The starting design was a nanobody, 126 residues long, aimed at a DUF433 domain-containing protein from Cyanophyceae; the target sequence used may be a single domain of that protein. Everything said here about binding, from the poses to the rankings, comes from computed structure predictions, and none of it has been measured. Both chains are numbered sequentially.

Target sequence: MTTVPNERTAIIRTERGLTIAGTRITIYDIMDYVTAQYPPKFIRGLFDLTEAQINAALAYIEANRADVEAEYQMVLKEAEELRL

Starting nanobody: QVQLVESGGGPVEAGGSLRLSCAASGRTSGIKNMAWFRQAPGKEREFLSVLWWRTGITSIADSVKGRFTMSRDPAKITVYLQMNGLKPEDTAVYYCAAASRPATPGGWSESDFGDWGQGTQVTVSS

Co-folded model of the target and the binder:
Amino acid sequence: MTTVPNERTAIIRTERGLTIAGTRITIYDIMDYVTAQYPPKFIRGLFDLTEAQINAALAYIEANRADVEAEYQMVLKEAEELRL
Amino acid sequence: QVQLVESGGGPVEAGGSLRLSCAASGRTSGIKNMAWFRQAPGKEREFLSVLWWRTGITSIADSVKGRFTMSRDPAKITVYLQMNGLKPEDTAVYYCAAASRPATPGGWSESDFGDWGQGTQVTVSS
Repeated sequence: MTTVPNERTAIIRTERGLTIAGTRITIYDIMDYVTAQYPPKFIRGLFDLTEAQINAALAYIEANRADVEAEYQMVLKEAEELRL
Repeated sequence: QVQLVESGGGPVEAGGSLRLSCAASGRTSGIKNMAWFRQAPGKEREFLSVLWWRTGITSIADSVKGRFTMSRDPAKITVYLQMNGLKPEDTAVYYCAAASRPATPGGWSESDFGDWGQGTQVTVSS
């Protein structure tokens, strides 16, 4: 058996894009509410996240804002095209 | 596209109660919020309540708090507006609305909602 690493990345890249580890919730899901100016506690409750998970997601967004915004706009464009 | 159909309106005496329904169909998997608004003749559309679809949490406008409550049936993709203690001032067309992106808290602007029903008339007589 291999040991689990002492530290693991809280935000990982999956086929869905930037994702909160251990969940199916993406950073883009969180961005929907960040851009609508929801408080972190409300976002946490909507997604049933731990305090550590929401804090990690928000910290990741702030540390990588430009890249996250760019990816988020692409996700919004794809979603709008599927609606049409 | 999301299609919204309101029902349950009609005439009612002052002090009475009504339960409005709004059934959603079409591309409903993207709904983030559903809301109730109303519009009396010659007035602007007034926000009444909003529901976050993911959890069922609701918020009610101060003007109707204590008399109106919003709820949902997730199996039927339907929201309800229970209206008690009705007054002639409540006479209006009641609209159901849906948003595919989260509505901005604190403002609950009509512009946050991209899909609207045709409305159901509520007429409260004295």

The nanobody was modelled with all three of its CDR loops on a mostly helical face of the target. In CDR1, the side chain of R27 hydrogen-bonded to the backbone of the target's L82 and lay against R83. In CDR2, W52 carried the broadest contact, hydrogen-bonding to Y38 while covering Y38, F42 and L46; R54 rested on F47, and T55 on L46. In CDR3, R101 hydrogen-bonded to Y72 and lined L76, P102 sat among D32, Y33 and Y38, the backbone of A103 hydrogen-bonded to Y38, and P105 leaned on that same tyrosine. The site therefore offered an oily, aromatic strip (Y38, F42, L46, F47) with polar groups around it.

The first candidate carried I57M, in CDR2. I57 had no steady contact with the target, although it sat close to F42 and L46. The I57M variant was predicted to bind the target more avidly than the starting design, and it became the current lead. In the model M57 reached F42. A longer, flexible, nonpolar side chain probably suited that aromatic neighbor better than the shorter, branched isoleucine.

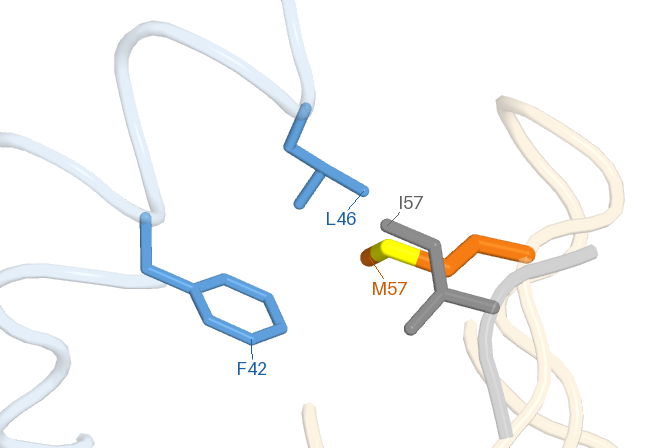
Close-up of I57M, with the old side chain in gray, the new one in orange and the target's F42 and L46 in blue. These views use one predicted model apiece and draw its polar contacts as dashes; the text follows the consensus of the predictions, so the two can differ.

The next candidate combined R54T in CDR2 with A103I in CDR3. R54 lay against the target's F47, and A103 supplied its backbone hydrogen bond to Y38. Following R54T/A103I, predicted binding was reduced, and the lead stayed as it was. I103 kept the backbone hydrogen bond, while T54 only grazed F47. Threonine is much shorter than arginine, so lost coverage of F47 is a plausible cause, though A103I was not tested separately.

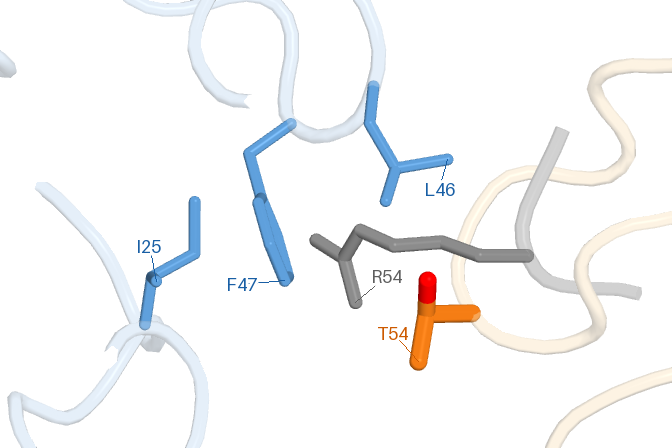
Close-up of R54T, with the target's I25, L46 and F47.

S29F was then tried in CDR1, where S29 had no steady contact with the target. The computed verdict on S29F was neutral: it ranked about level with the lead and was not carried forward. F29 found no steady contact either. A salt bridge did appear elsewhere, between the binder's D115 and the target's R83, but it brought no visible benefit. A large aromatic ring probably adds little where it has nothing to rest against.

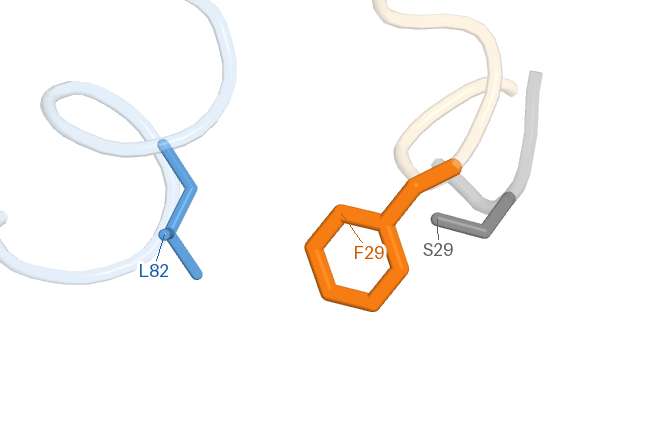
Close-up of S29F, with the target's L82.

P102I came next, in CDR3. P102 was nestled against the target's D32, Y33 and Y38. The P102I variant was predicted to be a badly impaired binder, far behind the lead, and it was dropped. The model no longer placed the complex with any confidence, so there were no new contacts to read. Isoleucine is nonpolar, as proline is, which suggests that oily character alone was not what this position supplied.

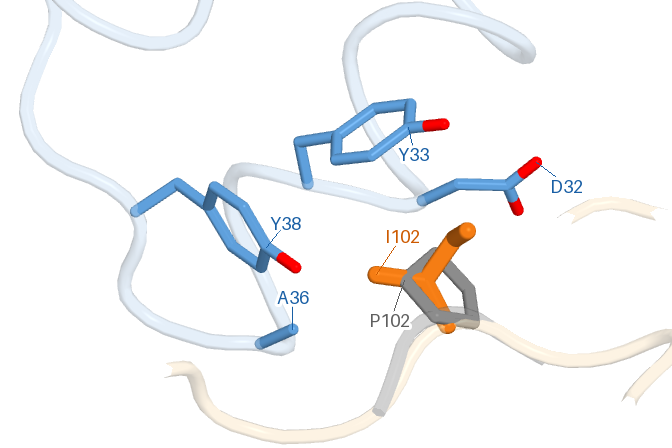
Close-up of P102I, with the target's D32, Y33, A36 and Y38.

Further along CDR3, P105F replaced a proline that leaned on the target's Y38. What was modelled here appeared to enhance binding to the target, and P105F joined I57M in the lead. F105 covered Y38, P39 and F42, and its backbone formed a hydrogen bond with the backbone of A36. The likely reason is size and aromaticity: a phenyl ring can cover more of this oily patch than a proline can.

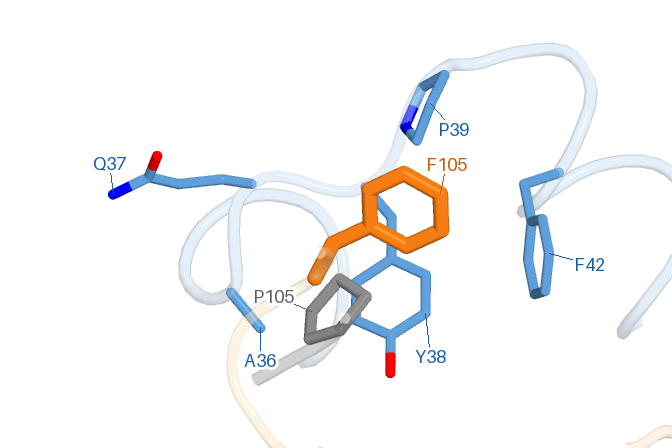
Close-up of P105F, with the target's A36, Q37, Y38, P39 and F42.

A broader candidate carried N33I, W52I, R101L and A103I together. N33 merely brushed Y38; W52 hydrogen-bonded to Y38 and covered Y38, F42 and L46; R101 hydrogen-bonded to Y72 and lined L76; and A103 gave its backbone hydrogen bond to Y38. This variant was predicted to bind far less avidly than the lead, which was retained. No reliable placement on the target survived. The set removed a large aromatic side chain and a charged one at once, which may explain the collapse, but the four substitutions cannot be separated.

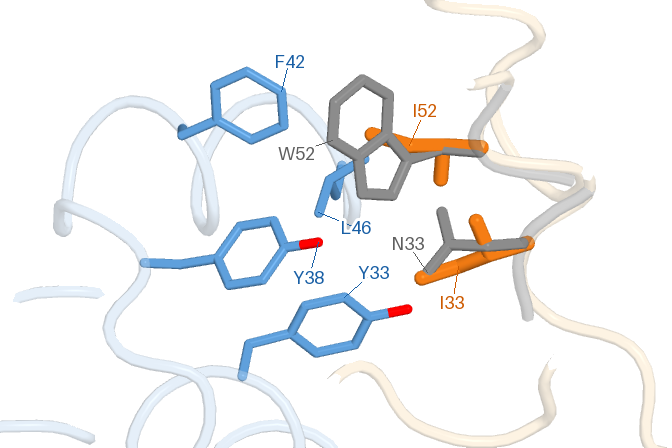
Close-up of W52I and N33I, with the variant laid onto the earlier design's pose and the target's Y33, Y38, F42 and L46 shown.

R54W was paired with T104V. In the lead, R54 hydrogen-bonded through its side chain to the backbone of the target's L46 and lay over F47, while T104 lightly touched A36. Following R54W/T104V, predicted binding was reduced, and neither substitution was kept. W54 still covered F47 but made no hydrogen bond to L46, and V104 only skimmed A36 and Q37. The missing hydrogen bond may have been the cost, although the pairing leaves that unproven.

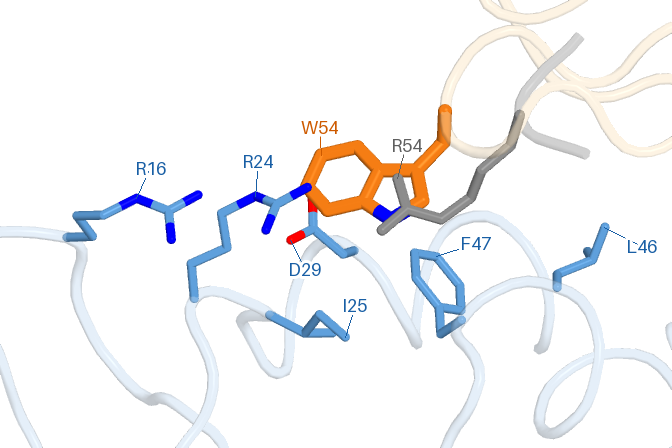
Close-up of R54W, with the target's R16, R24, I25, D29, L46 and F47.

F105Y revisited the position where F105 covered Y38, P39 and F42 and shared a backbone hydrogen bond with A36. The computed verdict on F105Y was neutral, about equal to the lead, which kept its phenylalanine. Y105 reproduced every one of those contacts. The added hydroxyl made no new contact in the model, so the aromatic ring is probably what matters here.

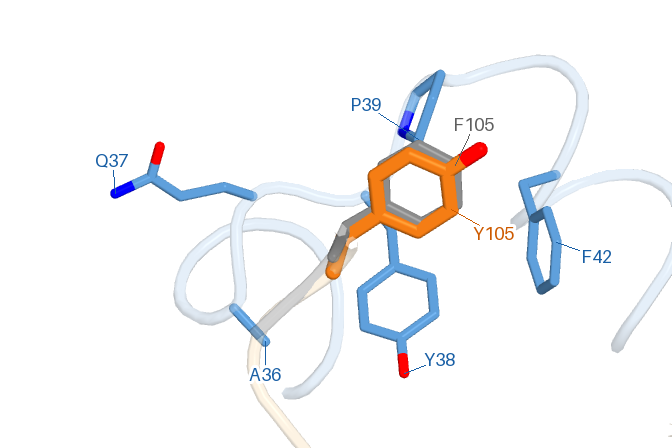
Close-up of F105Y, with the target's A36, Q37, Y38, P39 and F42.

P102E returned to the proline held between the target's D32, Y33 and Y38. The P102E variant was predicted to be a severely impaired binder, and the lead was unchanged. Again the model gave no dependable placement. Putting a negative charge beside D32 may have hurt, but uncharged isoleucine had failed here just as heavily, so repulsion cannot be the whole story.

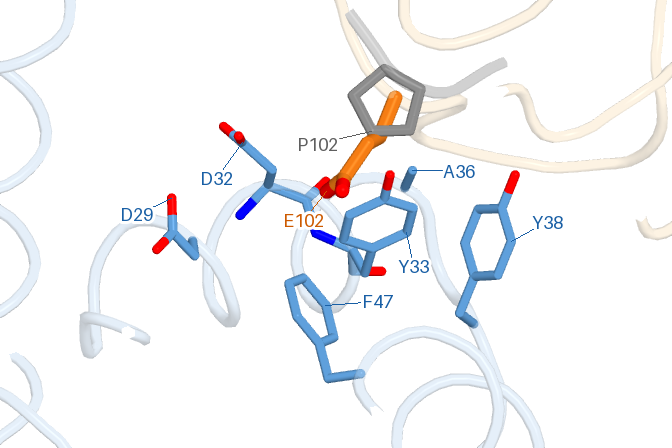
Close-up of P102E, with the variant laid onto the earlier design's pose and the target's D29, D32, Y33, A36, Y38 and F47 shown.

S29F then reappeared, this time with T55N. S29 still had no steady contact, and T55 rested on the target's L46. What was modelled here appeared to enhance binding, and both substitutions entered the lead. F29 remained without a steady partner, whereas N55 kept its place on L46 and added a side-chain hydrogen bond to the backbone of G45. Because S29F alone had been neutral in an earlier lead, the gain more likely came from asparagine's polar amide, though T55N was never tested by itself.

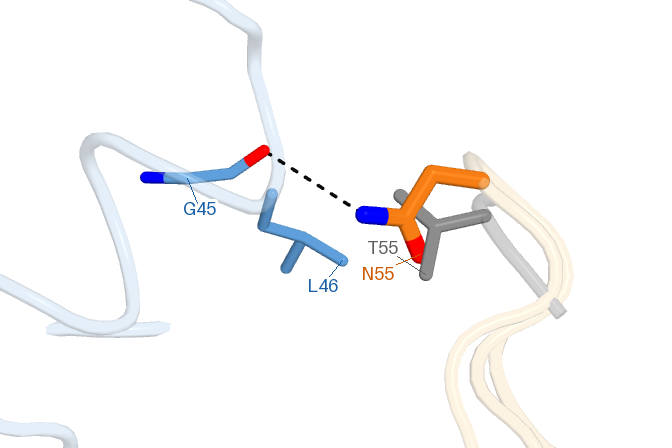
Close-up of T55N, with the target's G45 and L46.

W52L and R101W were tried together. W52 held its hydrogen bond to Y38 and its cover over Y38, F42 and L46; R101 formed a salt bridge with D32, hydrogen-bonded to Y72 and lined L76. The W52L/R101W variant was predicted to bind far less avidly than the lead, which stood. The placement on the target was lost. One substitution removed an aromatic ring and the other a positive charge, and either loss could be responsible.

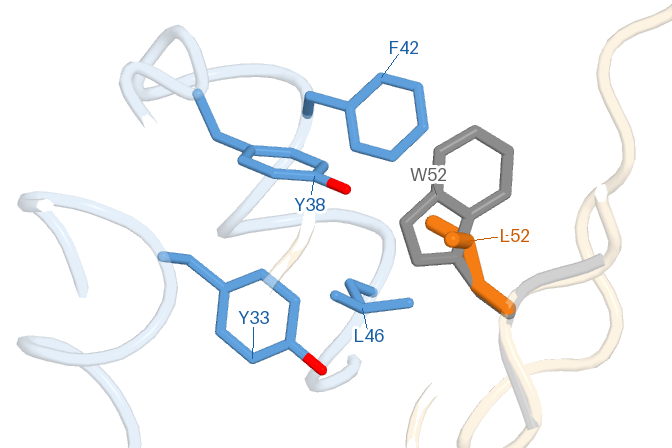
Close-up of W52L, with the variant laid onto the earlier design's pose and the target's Y33, Y38, F42 and L46 shown.

Another candidate joined N33Q, M57R, T104V and G107T. N33 brushed Y38, M57 lay on F42, T104 skimmed A36 and Q37, and G107 had no steady contact. Following these four substitutions, predicted binding was enhanced, and all of them were carried forward. Q33 hydrogen-bonded to Y38, R57 stayed on F42, V104 touched the target as lightly as T104 had, and T107 touched nothing steadily. Elsewhere W108 came to rest on Y38, while R101 lost its salt bridge with D32 and A103 its backbone hydrogen bond. Glutamine's longer polar side chain may have helped, but the gain belongs to the set.

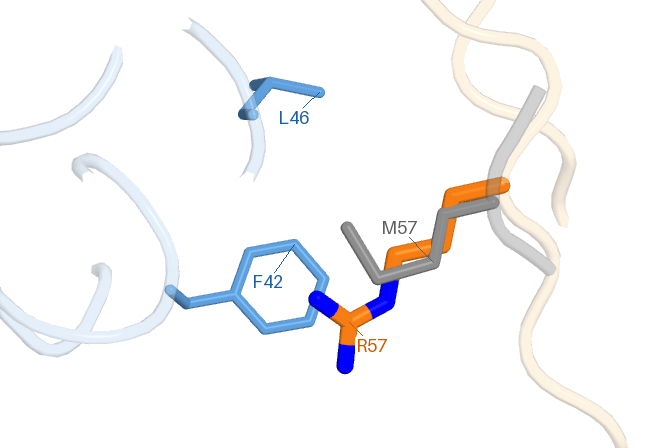
Close-up of M57R, with the target's F42 and L46.

A103P was tested alone. A103 by now made only slight contact with A36 and Y38. The computed verdict on A103P was a loss, and the alanine stayed. P103 touched the same two residues just as lightly. N55 regained its hydrogen bond to the backbone of G45, but W108 came away from Y38; losing that aromatic contact is a possible reason for the drop.

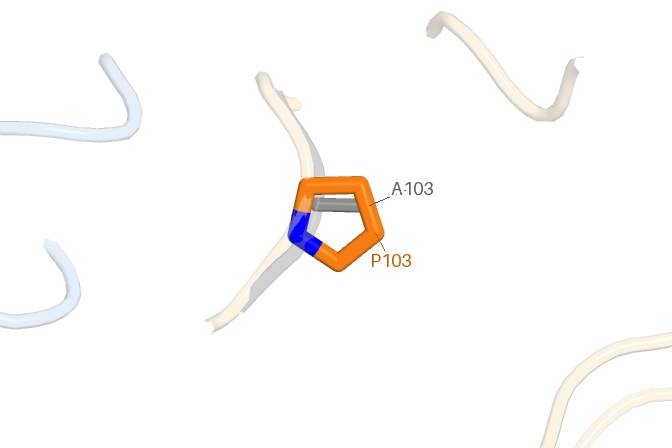
Close-up of A103P, where no target residue is close enough to be drawn.

K32P, Q33L, W52F and N55I formed the next candidate. K32 lightly touched D32 and Y33, Q33 hydrogen-bonded to Y38, W52 held Y38, F42 and L46, and N55 rested on L46. This variant was predicted to be a severely impaired binder, and none of it was kept. The model could not place it reliably. Three of the four substitutions removed charge or polarity, which may have contributed, but no single one can be blamed.

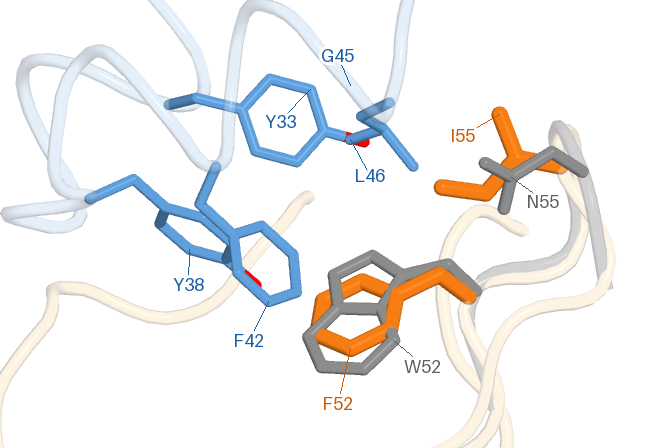
Close-up of W52F and N55I, with the variant laid onto the earlier design's pose and the target's Y33, Y38, F42, G45 and L46 shown.

W52F came back with R54K, N55F and F105H. W52 and N55 were placed as before, R54 lay on L46 and F47, and F105 covered Y38, P39 and F42 with its backbone bonded to that of A36. What was modelled here appeared to impair binding, and the lead held. F52 covered Y33, Y38, F42 and L46 but lost the hydrogen bond to Y38; K54 left the oily patch for a salt bridge with D29; F55 covered L46 and F47; and H105 kept F105's contacts. K32 also paired with D32, R57 reached L46, and A103 regained its backbone hydrogen bond to Y38. These additions evidently did not compensate, and the lost tryptophan hydrogen bond is one possible reason.

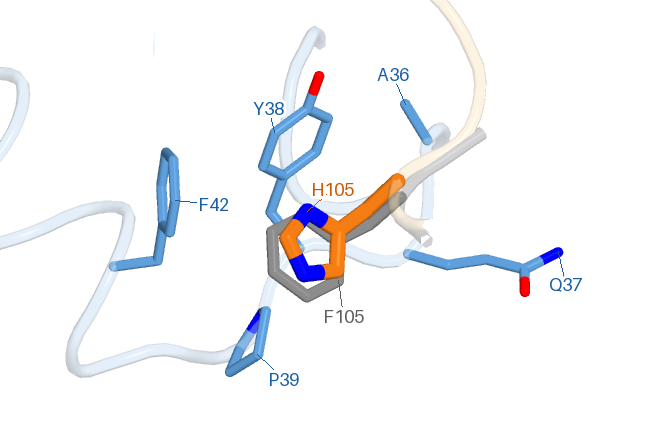
Close-up of F105H, with the target's A36, Q37, Y38, P39 and F42.

R54M was paired with V104L. R54 lay on L46 and F47, and V104 skimmed A36 and Q37. The R54M/V104L variant was predicted to bind less avidly than the lead, so neither was adopted. M54 kept both contacts, L104 pressed more fully on A36 and Q37, and K32 gained a salt bridge with D32. The contacts do not explain the loss.

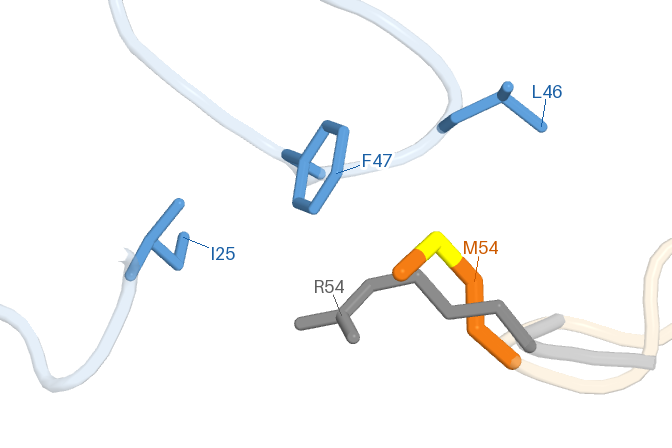
Close-up of R54M, with the target's I25, L46 and F47.

The best design overall was therefore the lead carrying S29F, N33Q, T55N, I57M followed by M57R, T104V, P105F and G107T. It was predicted to be a far better binder than the starting nanobody, with a confidently modelled interface.

Best design: QVQLVESGGGPVEAGGSLRLSCAASGRTFGIKQMAWFRQAPGKEREFLSVLWWRNGRTSIADSVKGRFTMSRDPAKITVYLQMNGLKPEDTAVYYCAAASRPAVFGTWSESDFGDWGQGTQVTVSS

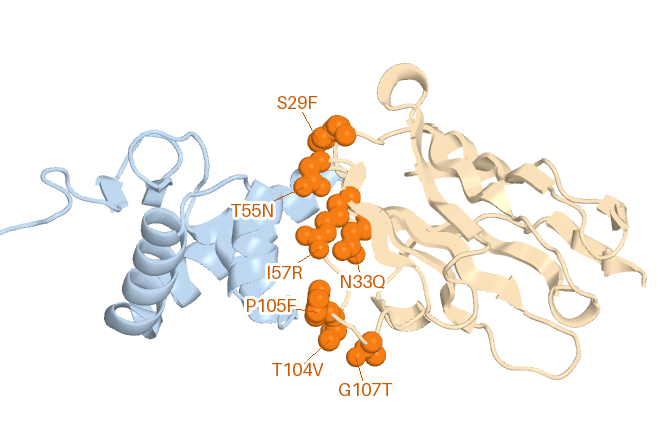
The whole final complex, with the target in pale blue, the binder in pale orange and the side chains that differ from the start as orange spheres.

For this target, the predictions favor a binder that covers the strip of Y38, F42, L46 and F47 with well-placed aromatic and long side chains, and satisfies the polar groups nearby. W52 is best left as tryptophan: isoleucine, leucine and phenylalanine all appeared in losing sets, though never alone. P102 gives the clearest warning, since isoleucine and glutamate each failed heavily as single substitutions. Position 105 wants an aromatic ring; phenylalanine beat proline, tyrosine matched it, and histidine was seen only in a losing group.

Around that core, R54 is worth keeping, because threonine, tryptophan, lysine and methionine all came with losses, each alongside other substitutions. R101 is also best kept for its contacts with Y72 and L76, though its replacements were never isolated. Position 55 seems to suit a small polar residue such as asparagine, and position 57 a long side chain that reaches F42: methionine helped alone, arginine within a set. Glutamine at 33 is promising on the same shared evidence. Proline at 103 is better avoided, and position 104 remains unsettled, since valine appeared in both a loss and a gain. R27, never varied, kept its hydrogen bond to the backbone of L82 in the best design and deserves to stay. Contacts alone are a poor guide here: several candidates gained salt bridges or oily contacts without being predicted to bind better.